# Fitting a nanobody to ribosomal protein bL9

The starting design is a nanobody whose three binding loops rest on strands and adjoining loops of large ribosomal subunit protein bL9 from Phycisphaerae.

Target: MPRIKLLLKESVKHVGKVGDVVEVSAGYARNYLIPHDLAVEPTPANIKKIEARRQEIERQEREKRAQQEALIKQLVGVEVTLERKTNEQGHLYGAVSATDIAKALQAQGFAIEPDEIILPGRLDHVDTYLAQVRFAEDLSAEVKVWVAPDAESKAAMEAARKAREQQPPPSQG

Starting design: QLQLVESGGGLVQAGGSMRLSCAASRNLGDYTMGWHRQAPGKQRELVAKIAFDVAWLADSVKGRFTISRDNTKNTVYLQMNSLKVEDTAVYYCAAGNSFSGKPYWGQGTQVTVSS

Predicted starting complex, target first:
């Protein structure tokens, strides 16, 4: 199939960005790009219209990037504490999720969504963790996450400890 | 930089007791502190940790070992009772864990339990 030139109306991964004039197979154009409204003929009128759209998209991306950069700087040294119900050994009844951390950050005034949080693993114990807030590979910050027992769990652990102190030690076999 | 200094190791007979101490160069508050051990030819294993005064102990030492912390002295203790020959290892104090960044390690103290 011969290759044809098309003007992209939207960025298409591995093909190009909005406003690019790309050469693609006629089959790919006919079966994917054109039916999905992702590309048009590169006429002068279409080029002018798509160029205005490209410039607006670039402006929005620059503004978004600038907001993300400012937020990353504000996150330096930020910590969150989550109080959770635990057993006597500090094991949580449900692991801390990215959603839980996002809510804690939002409560401190940071507009962070759960899908922007990278966990180091399963956060299922009373412990100290580092989570990463990431907007891009080159734009991230670490947030310290303290996972603490809630007041009820602390009280139950203290009561259990006192009960053991009032019992004789187990005999050695 | 944070420094951890272990003390209290040595030689002890099976059935005996020993207390290890780990002094931190600064106050760590509720930050996770713990003890690991490494026997010859084996991988280093977590023995006990404490965070927010909540103690966790590995199954192999439950009922025999106790971990505690005195934040006024920036010190974490491992009380080891009813010692067994298999408890013989180099014991390392640690601050943090792999999920909180790289842990800070002490130099280690040898504990040898003779039969």
């Amino acid at each position: 199939m011969p290759r044809i030139k098309l003007l992209l109306k939207e960025s298409v991964k591995h093909v190009g960005k909005v406003g690019d004039v790309v050469e693609v197979s006629a089959g790919y154009a006919r079966n994917y790009l054109i039916p999905h409204d992702l590309a048009v003929e590169p006429t002068p009128a279409n080029i002018k219209k798509i160029e205005a759209r490209r410039q607006e998209i670039e402006r929005q991306e620059r503004e978004k990037r600038a907001q993300q950069e400012a937020l990353i700087k504000q996150l330096v040294g930020v910590e969150v504490t989550l109080e959770r119900k635990t057993n006597e050994q500090g094991h949580l009844y449900g692991a801390v999720s990215a959603t839980d951390i996002a809510k804690a950050l939002q409560a401190q005034g940071f507009a962070i969504e759960p899908d922007e949080i990278i966990l180091p693993g399963r956060l299922d114990h009373v412990d100290t963790y580092l989570a990463q807030v990431r907007f891009a590979e080159d734009l991230s910050a670490e947030v310290k996450v303290w996972v603490a027992p809630d007041a009820e769990s602390k009280a139950a652990m203290e009561a259990a400890r006192k009960a053991r102190e009032q019992q004789p030690p187990p005999s050695q076999g | 930089q944070l420094q951890l200094v272990e003390s209290g190791g040595g030689l002890v007979q099976a059935g005996g007791s020993m207390r290890l101490s780990c002094a931190a160069s600064r106050n760590l508050g509720d930050y996770t502190m713990g003890w690991h051990r490494q026997a010859p030819g084996k991988q280093r294993e977590l023995v006990a940790k404490i965070a927010f005064d909540v103690a966790w102990l590995a199954d192999s030492v439950k009922g025999r070992f106790t971990i505690s912390r005195d934040n006024t002295k920036n010190t974490v203790y491992l009380q080891m009772n009813s010692l067994k020959v298999e408890d013989t290892a180099v014991y390392y104090c640690a601050a943090g864990n792999s999920f909180s960044g790289k842990p800070y390690w002490g130099q280690g103290t040898q504990v040898t339990v003779s039969s």

Numbering runs sequentially along each chain and follows no antibody scheme. All structures and binding outcomes here are computer predictions, not measurements.

In the binder's CDR1, Y31 lies against target T128 and W146, while T32 hydrogen-bonds to target D127 and the T128 backbone. In CDR2, K49 forms a salt bridge with D127, and A51, F52 and V54 gather around target V126. Binder W56 and L57 meet target Q89. In CDR3, N97 hydrogen-bonds to D127, and F99 rests on target P120 and Y129 while pairing backbones with target L130.

## The loops around target D127

What is the predicted binding outcome of K49→G + F99→R + S100→T?

Result: A large reduction. The mutant cannot be placed reliably on the target. Glycine cannot supply K49's salt bridge to target D127, and arginine puts a charge where F99 offered a nonpolar ring. Either could be responsible.

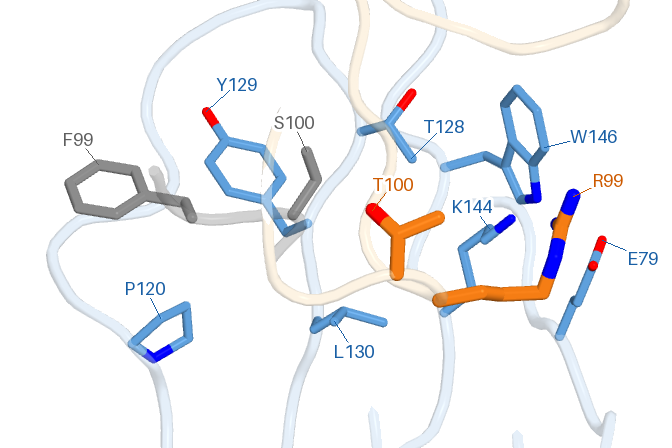
F99→R and S100→T overlaid on the earlier pose near target P120, Y129 and L130, with old side chains gray, new ones orange and target residues blue. Throughout, dashed lines are the polar contacts of just the one model drawn; the text goes by what most predictions agree on, which may be fewer bonds.

How does predicted affinity change with L57→Y + F99→L + P103→A?

Result: It falls sharply, and no dependable pose emerges. Binder L57 had bonded to target Q89 through its backbone, F99 had covered target P120 and Y129, and P103 had no lasting contact. These contacts do not single out a cause.

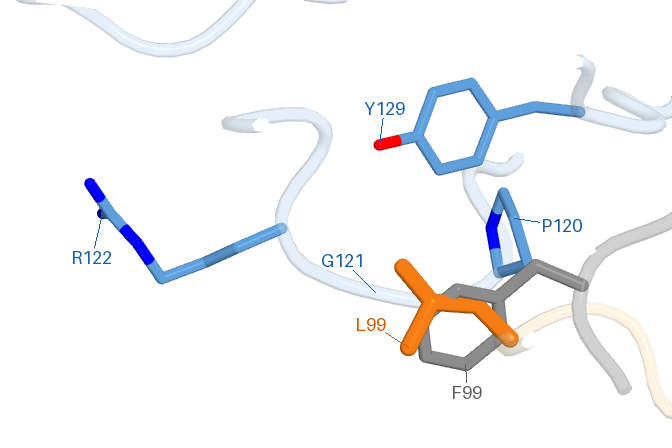
F99→L beside target P120, G121, R122 and Y129.

Is Y31→I + T32→V + A51→L predicted to bind more strongly or more weakly than the running best?

Result: Much more weakly, with no convincing placement. Valine resembles threonine in shape but lacks the hydroxyl needed to bond with target D127. Losing the ring against target W146, or crowding target V126 with leucine, might also contribute.

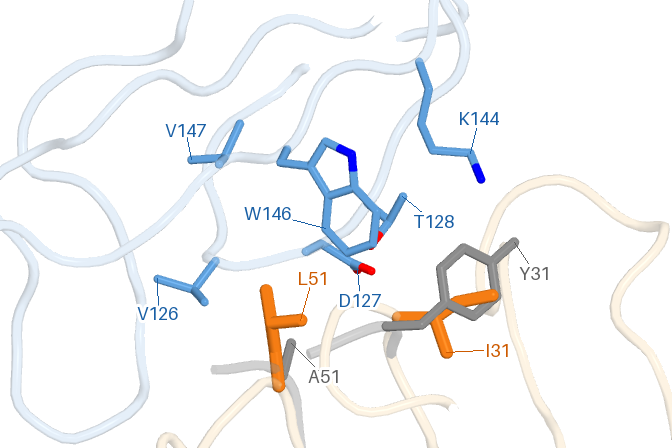
A51→L and Y31→I overlaid on the earlier pose near target V126, T128 and W146.

What binding outcome is expected from D30→N + N97→S + S100→M?

Result: An improvement, and all three mutations enter the running best. Where binder S100 only grazed the target, methionine lies across target T128, Y129, L130 and K144. Binder S97 trades the bond to target D127 for one to the T128 backbone, position 30 stays peripheral, and CDR2 loosens at target Q89. Methionine's added packing is a plausible source of the gain, though it is not tested alone.

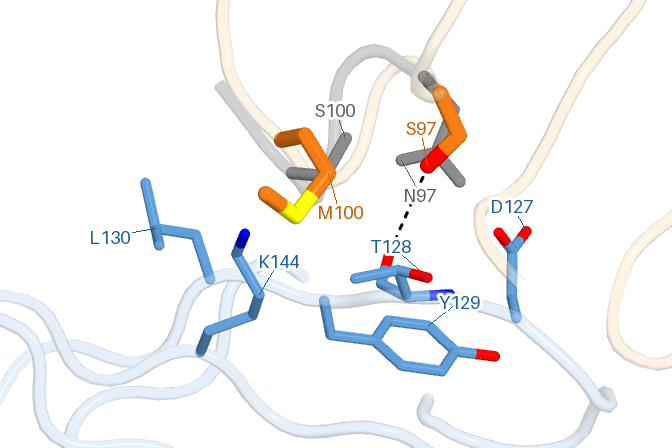
S100→M and N97→S along target D127 through L130 and K144.

## The CDR2 edge and the P120–Y129 patch

What happens to predicted affinity with A55→Y + L57→T + F99→S?

Result: It drops steeply. Binder S99 still meets target Y129, but loses F99's contact with P120 and backbone bond to L130. Binder positions 55 and 57 contribute little contact before or after, so the small polar residue at 99 is a reasonable suspect. A new bond from binder S97 to target D127 does not compensate.

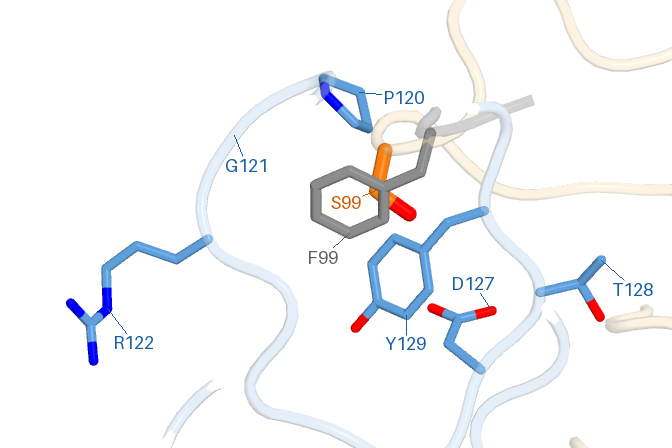
F99→S near target P120, G121 and Y129.

Against the running best, is T32→A + A55→P + W56→F a stronger or weaker predicted binder?

Result: Far weaker. Alanine gives up T32's hydrogen bonds to target D127 and T128. That loss probably outweighs the new packing of binder F56 on target H125 and binder Y31 on target K144, although proline could also strain CDR2.

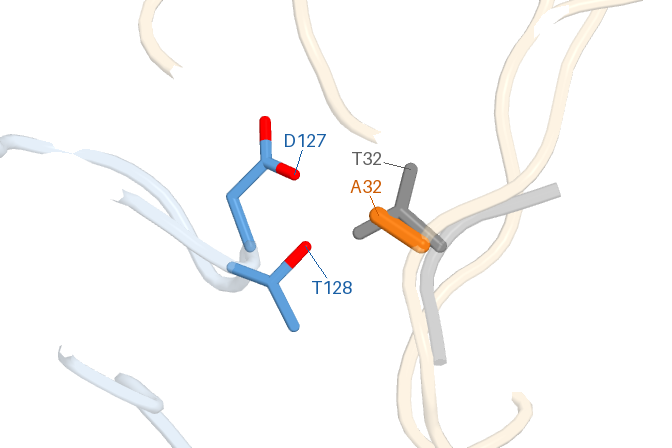
T32→A opposite target D127 and T128.

What is the modelled binding outcome of T32→V + A55→P + F99→L?

Result: A large reduction, with no trustworthy pose. Like the previous mutant, this one removes the hydroxyl at binder position 32 and introduces proline at 55. Their effects cannot be separated from each other or from the leucine's.

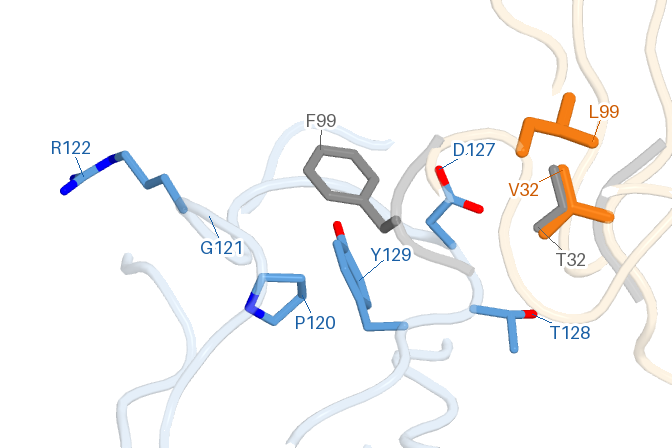
F99→L and T32→V overlaid on the earlier pose near target P120, D127, T128 and Y129.

How does predicted affinity respond to L57→Y + F99→W + M100→S?

Result: It holds steady, and the running best is kept. Binder W99 only brushes target P120 and D127, S100 loses methionine's packing, and Y57 makes no consistent contact. The thinner contacts do not explain the even result, but they suggest that neither F99 nor M100 is indispensable.

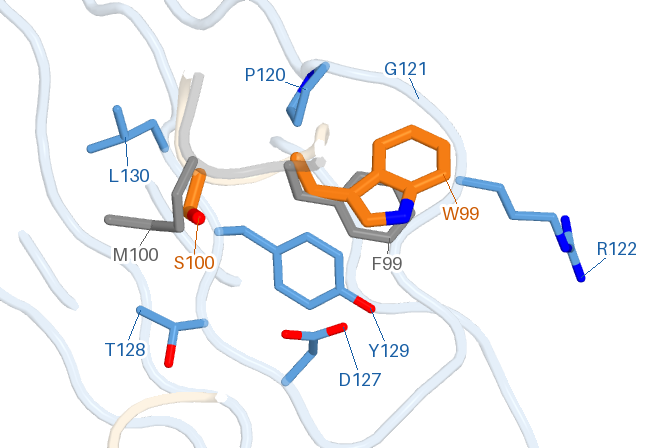
F99→W and M100→S near target P120 and D127 through L130.

Should Y31→N + F99→L + M100→G bind more strongly or more weakly than the running best?

Result: More strongly, by prediction, and all three mutations carry forward. Binder N31 hydrogen-bonds to target K144 while staying against W146. Binder L99 loses the backbone bond to target L130 but fits against P120, G121 and Y129, and G100 makes almost no contact. Elsewhere, binder N30 settles on target W146 and T32 gains a backbone bond to target T128.

F99→L also appeared in two much poorer mutants, so its value seems to depend on its company. Glycine's flexibility may help the loop seat the leucine.

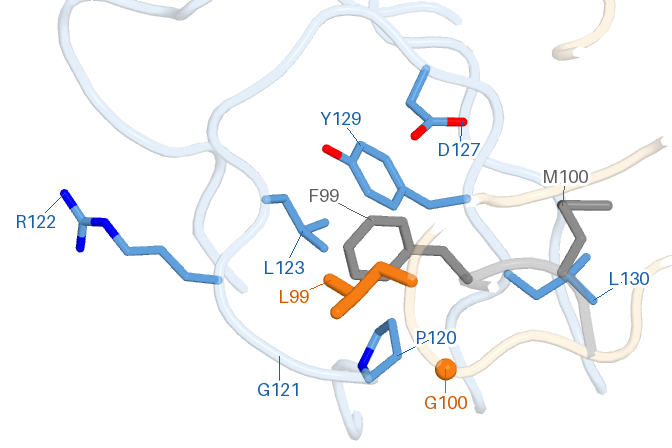
F99→L and M100→G beside target P120, G121 and Y129.

## The W146 face and CDR3 positions 97 to 99

What binding outcome is computed for N30→V + S98→K + L99→I?

Result: A large reduction, and the mutant finds no reliable position. In the running best, S98 hydrogen-bonds to target D127. Lysine has a complementary charge but may be too long for that spot. The branched valine and isoleucine could also disturb packing at target W146 and P120, respectively.

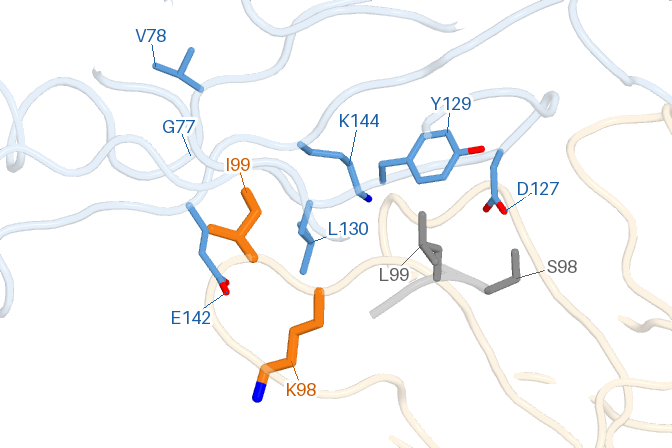
L99→I and S98→K overlaid on the earlier pose near target D127, Y129, L130 and K144.

Which way does predicted affinity move with F52→Y + S98→I + L99→V?

Result: Far downward. Binder Y52 keeps target W146, A148 and P149 but loses V126 and V147. Binder I98 cannot make serine's bond to target D127, and the shorter V99 no longer covers target G121. Each mutation gives something up, so the cost may be shared.

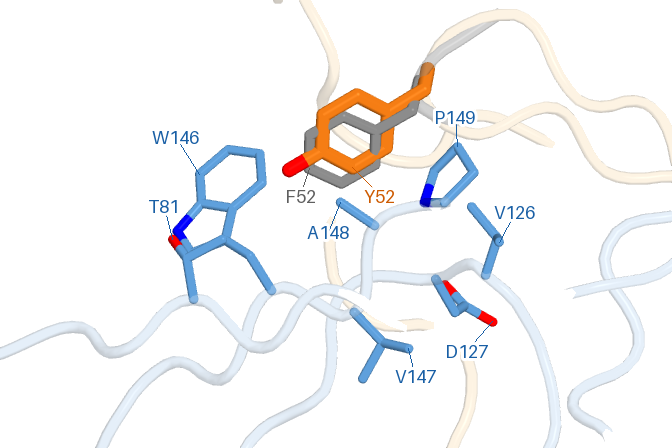
F52→Y among target V126 and W146 through P149.

Is N31→I + F52→G + S97→T expected to be a stronger or weaker binder than the running best?

Result: Much weaker, with no credible pose. Glycine removes the ring that spanned target V126 and W146 through P149, and isoleucine cannot replace N31's hydrogen bond to target K144. Both seem likelier causes than the change at lightly engaged binder position 97.

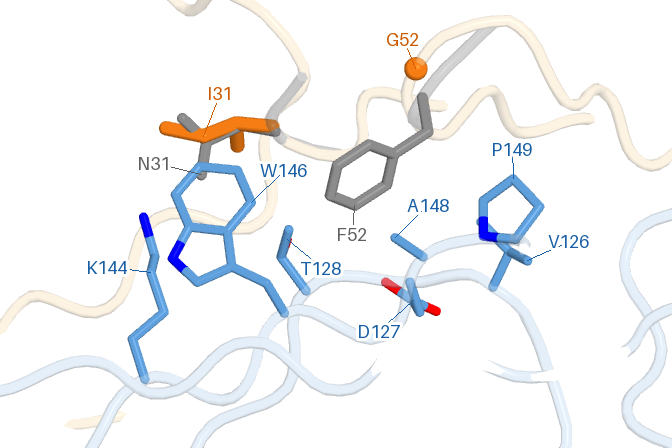
F52→G and N31→I overlaid on the earlier pose near target V126, K144, W146 and P149.

What is the predicted outcome for binding of N31→D + F52→L + S97→N?

Result: No meaningful shift, so the running best stands. Binder D31 forms a salt bridge with target K144, N97 bonds to target D127 and the T128 backbone, and L57 regains its bond to target Q89. Meanwhile, binder L52 loses target V147 and P149, N30 eases off target W146, and T32 loses some bonding to target T128. Gains and losses appear to cancel.

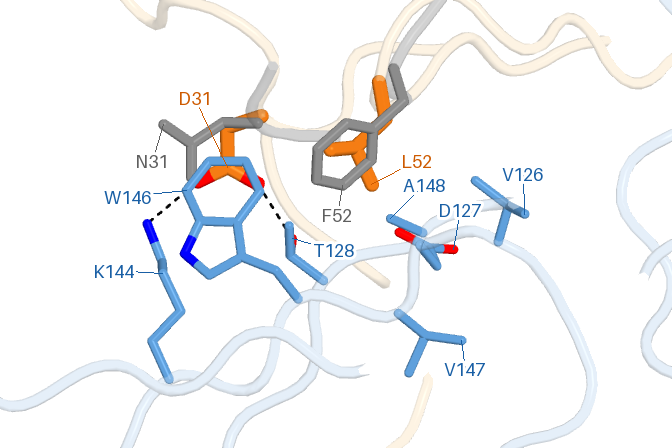
F52→L and N31→D near target V126, T128, K144 and W146.

What change in predicted affinity follows S97→N + S98→L + L99→F?

Result: It falls. Binder L98 loses the hydrogen bond to target D127, F99 finds no stable contact, and N97 lies against target L130. N97 and F99 both engaged the target differently in the starting design, which suggests that CDR3 sits differently with these neighbours.

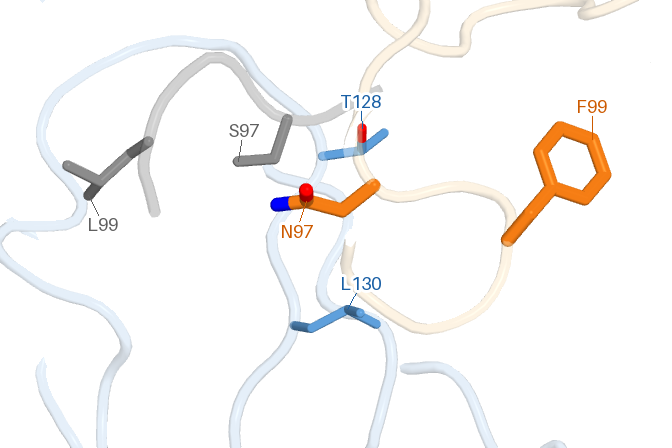
L99→F and S97→N near target T128 and L130, with the old binder overlaid on the new pose.

Is T32→V + F52→L + S97→K modelled as stronger or weaker than the running best?

Result: Far weaker, and its placement is uncertain. F52→L was tolerated in another combination, which points toward the lost T32 hydroxyl or the long lysine beside target D127 through Y129.

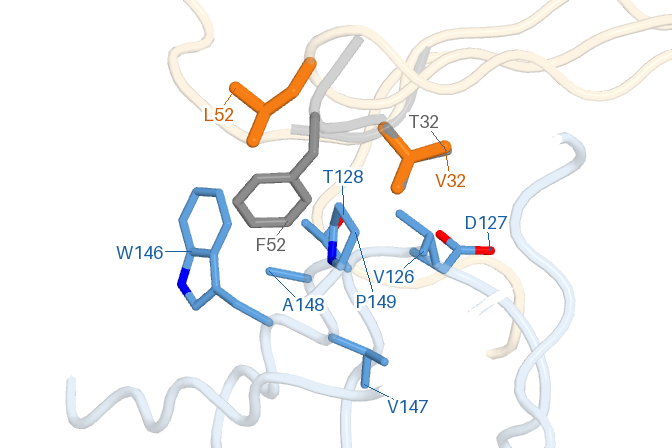
F52→L and T32→V overlaid on the earlier pose near target V126, D127, T128 and W146.

## The whole interface

The overall best design carries D30→N + Y31→N + N97→S + F99→L + S100→G relative to the start. It is predicted to bind better than the starting design, with moderate confidence in its modelled interface.

Final design: QLQLVESGGGLVQAGGSMRLSCAASRNLGNNTMGWHRQAPGKQRELVAKIAFDVAWLADSVKGRFTISRDNTKNTVYLQMNSLKVEDTAVYYCAAGSSLGGKPYWGQGTQVTVSS

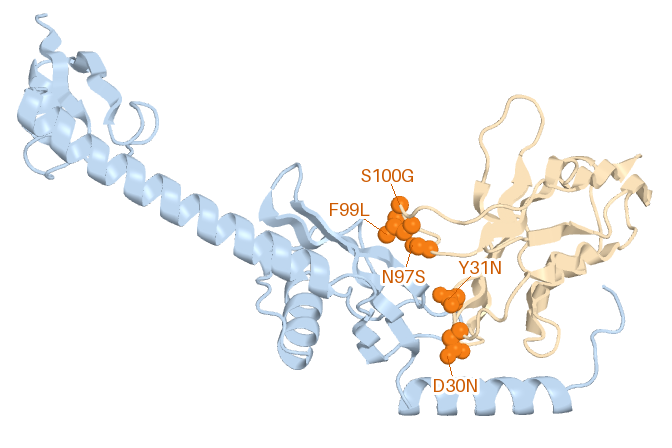
The final complex, with the target pale blue, the binder pale orange and side chains that differ from the start as orange spheres.

The predictions favor a polar centre flanked by nonpolar packing, although every preference is inferred from grouped mutations. At the centre, target D127 takes a salt bridge from binder K49 and hydrogen bonds from the small hydroxyl side chains of T32 and S98. Every mutant replacing one of these three fares worse.

On one flank, binder A51, F52 and V54 cover target V126, with F52 extending over W146 through P149. Leucine can serve at 52 when other contacts are gained. Binder N30 rests on target W146, and asparagine or aspartate at 31 can engage target K144. On the other flank, target P120 and Y129 favor a sizeable hydrophobic residue at binder position 99, with leucine followed by glycine in the best design.

The predictions argue against stripping the polar groups around target D127, putting bulky residues at binder position 98, using glycine or tyrosine at 52, or choosing small, charged or beta-branched side chains at 99.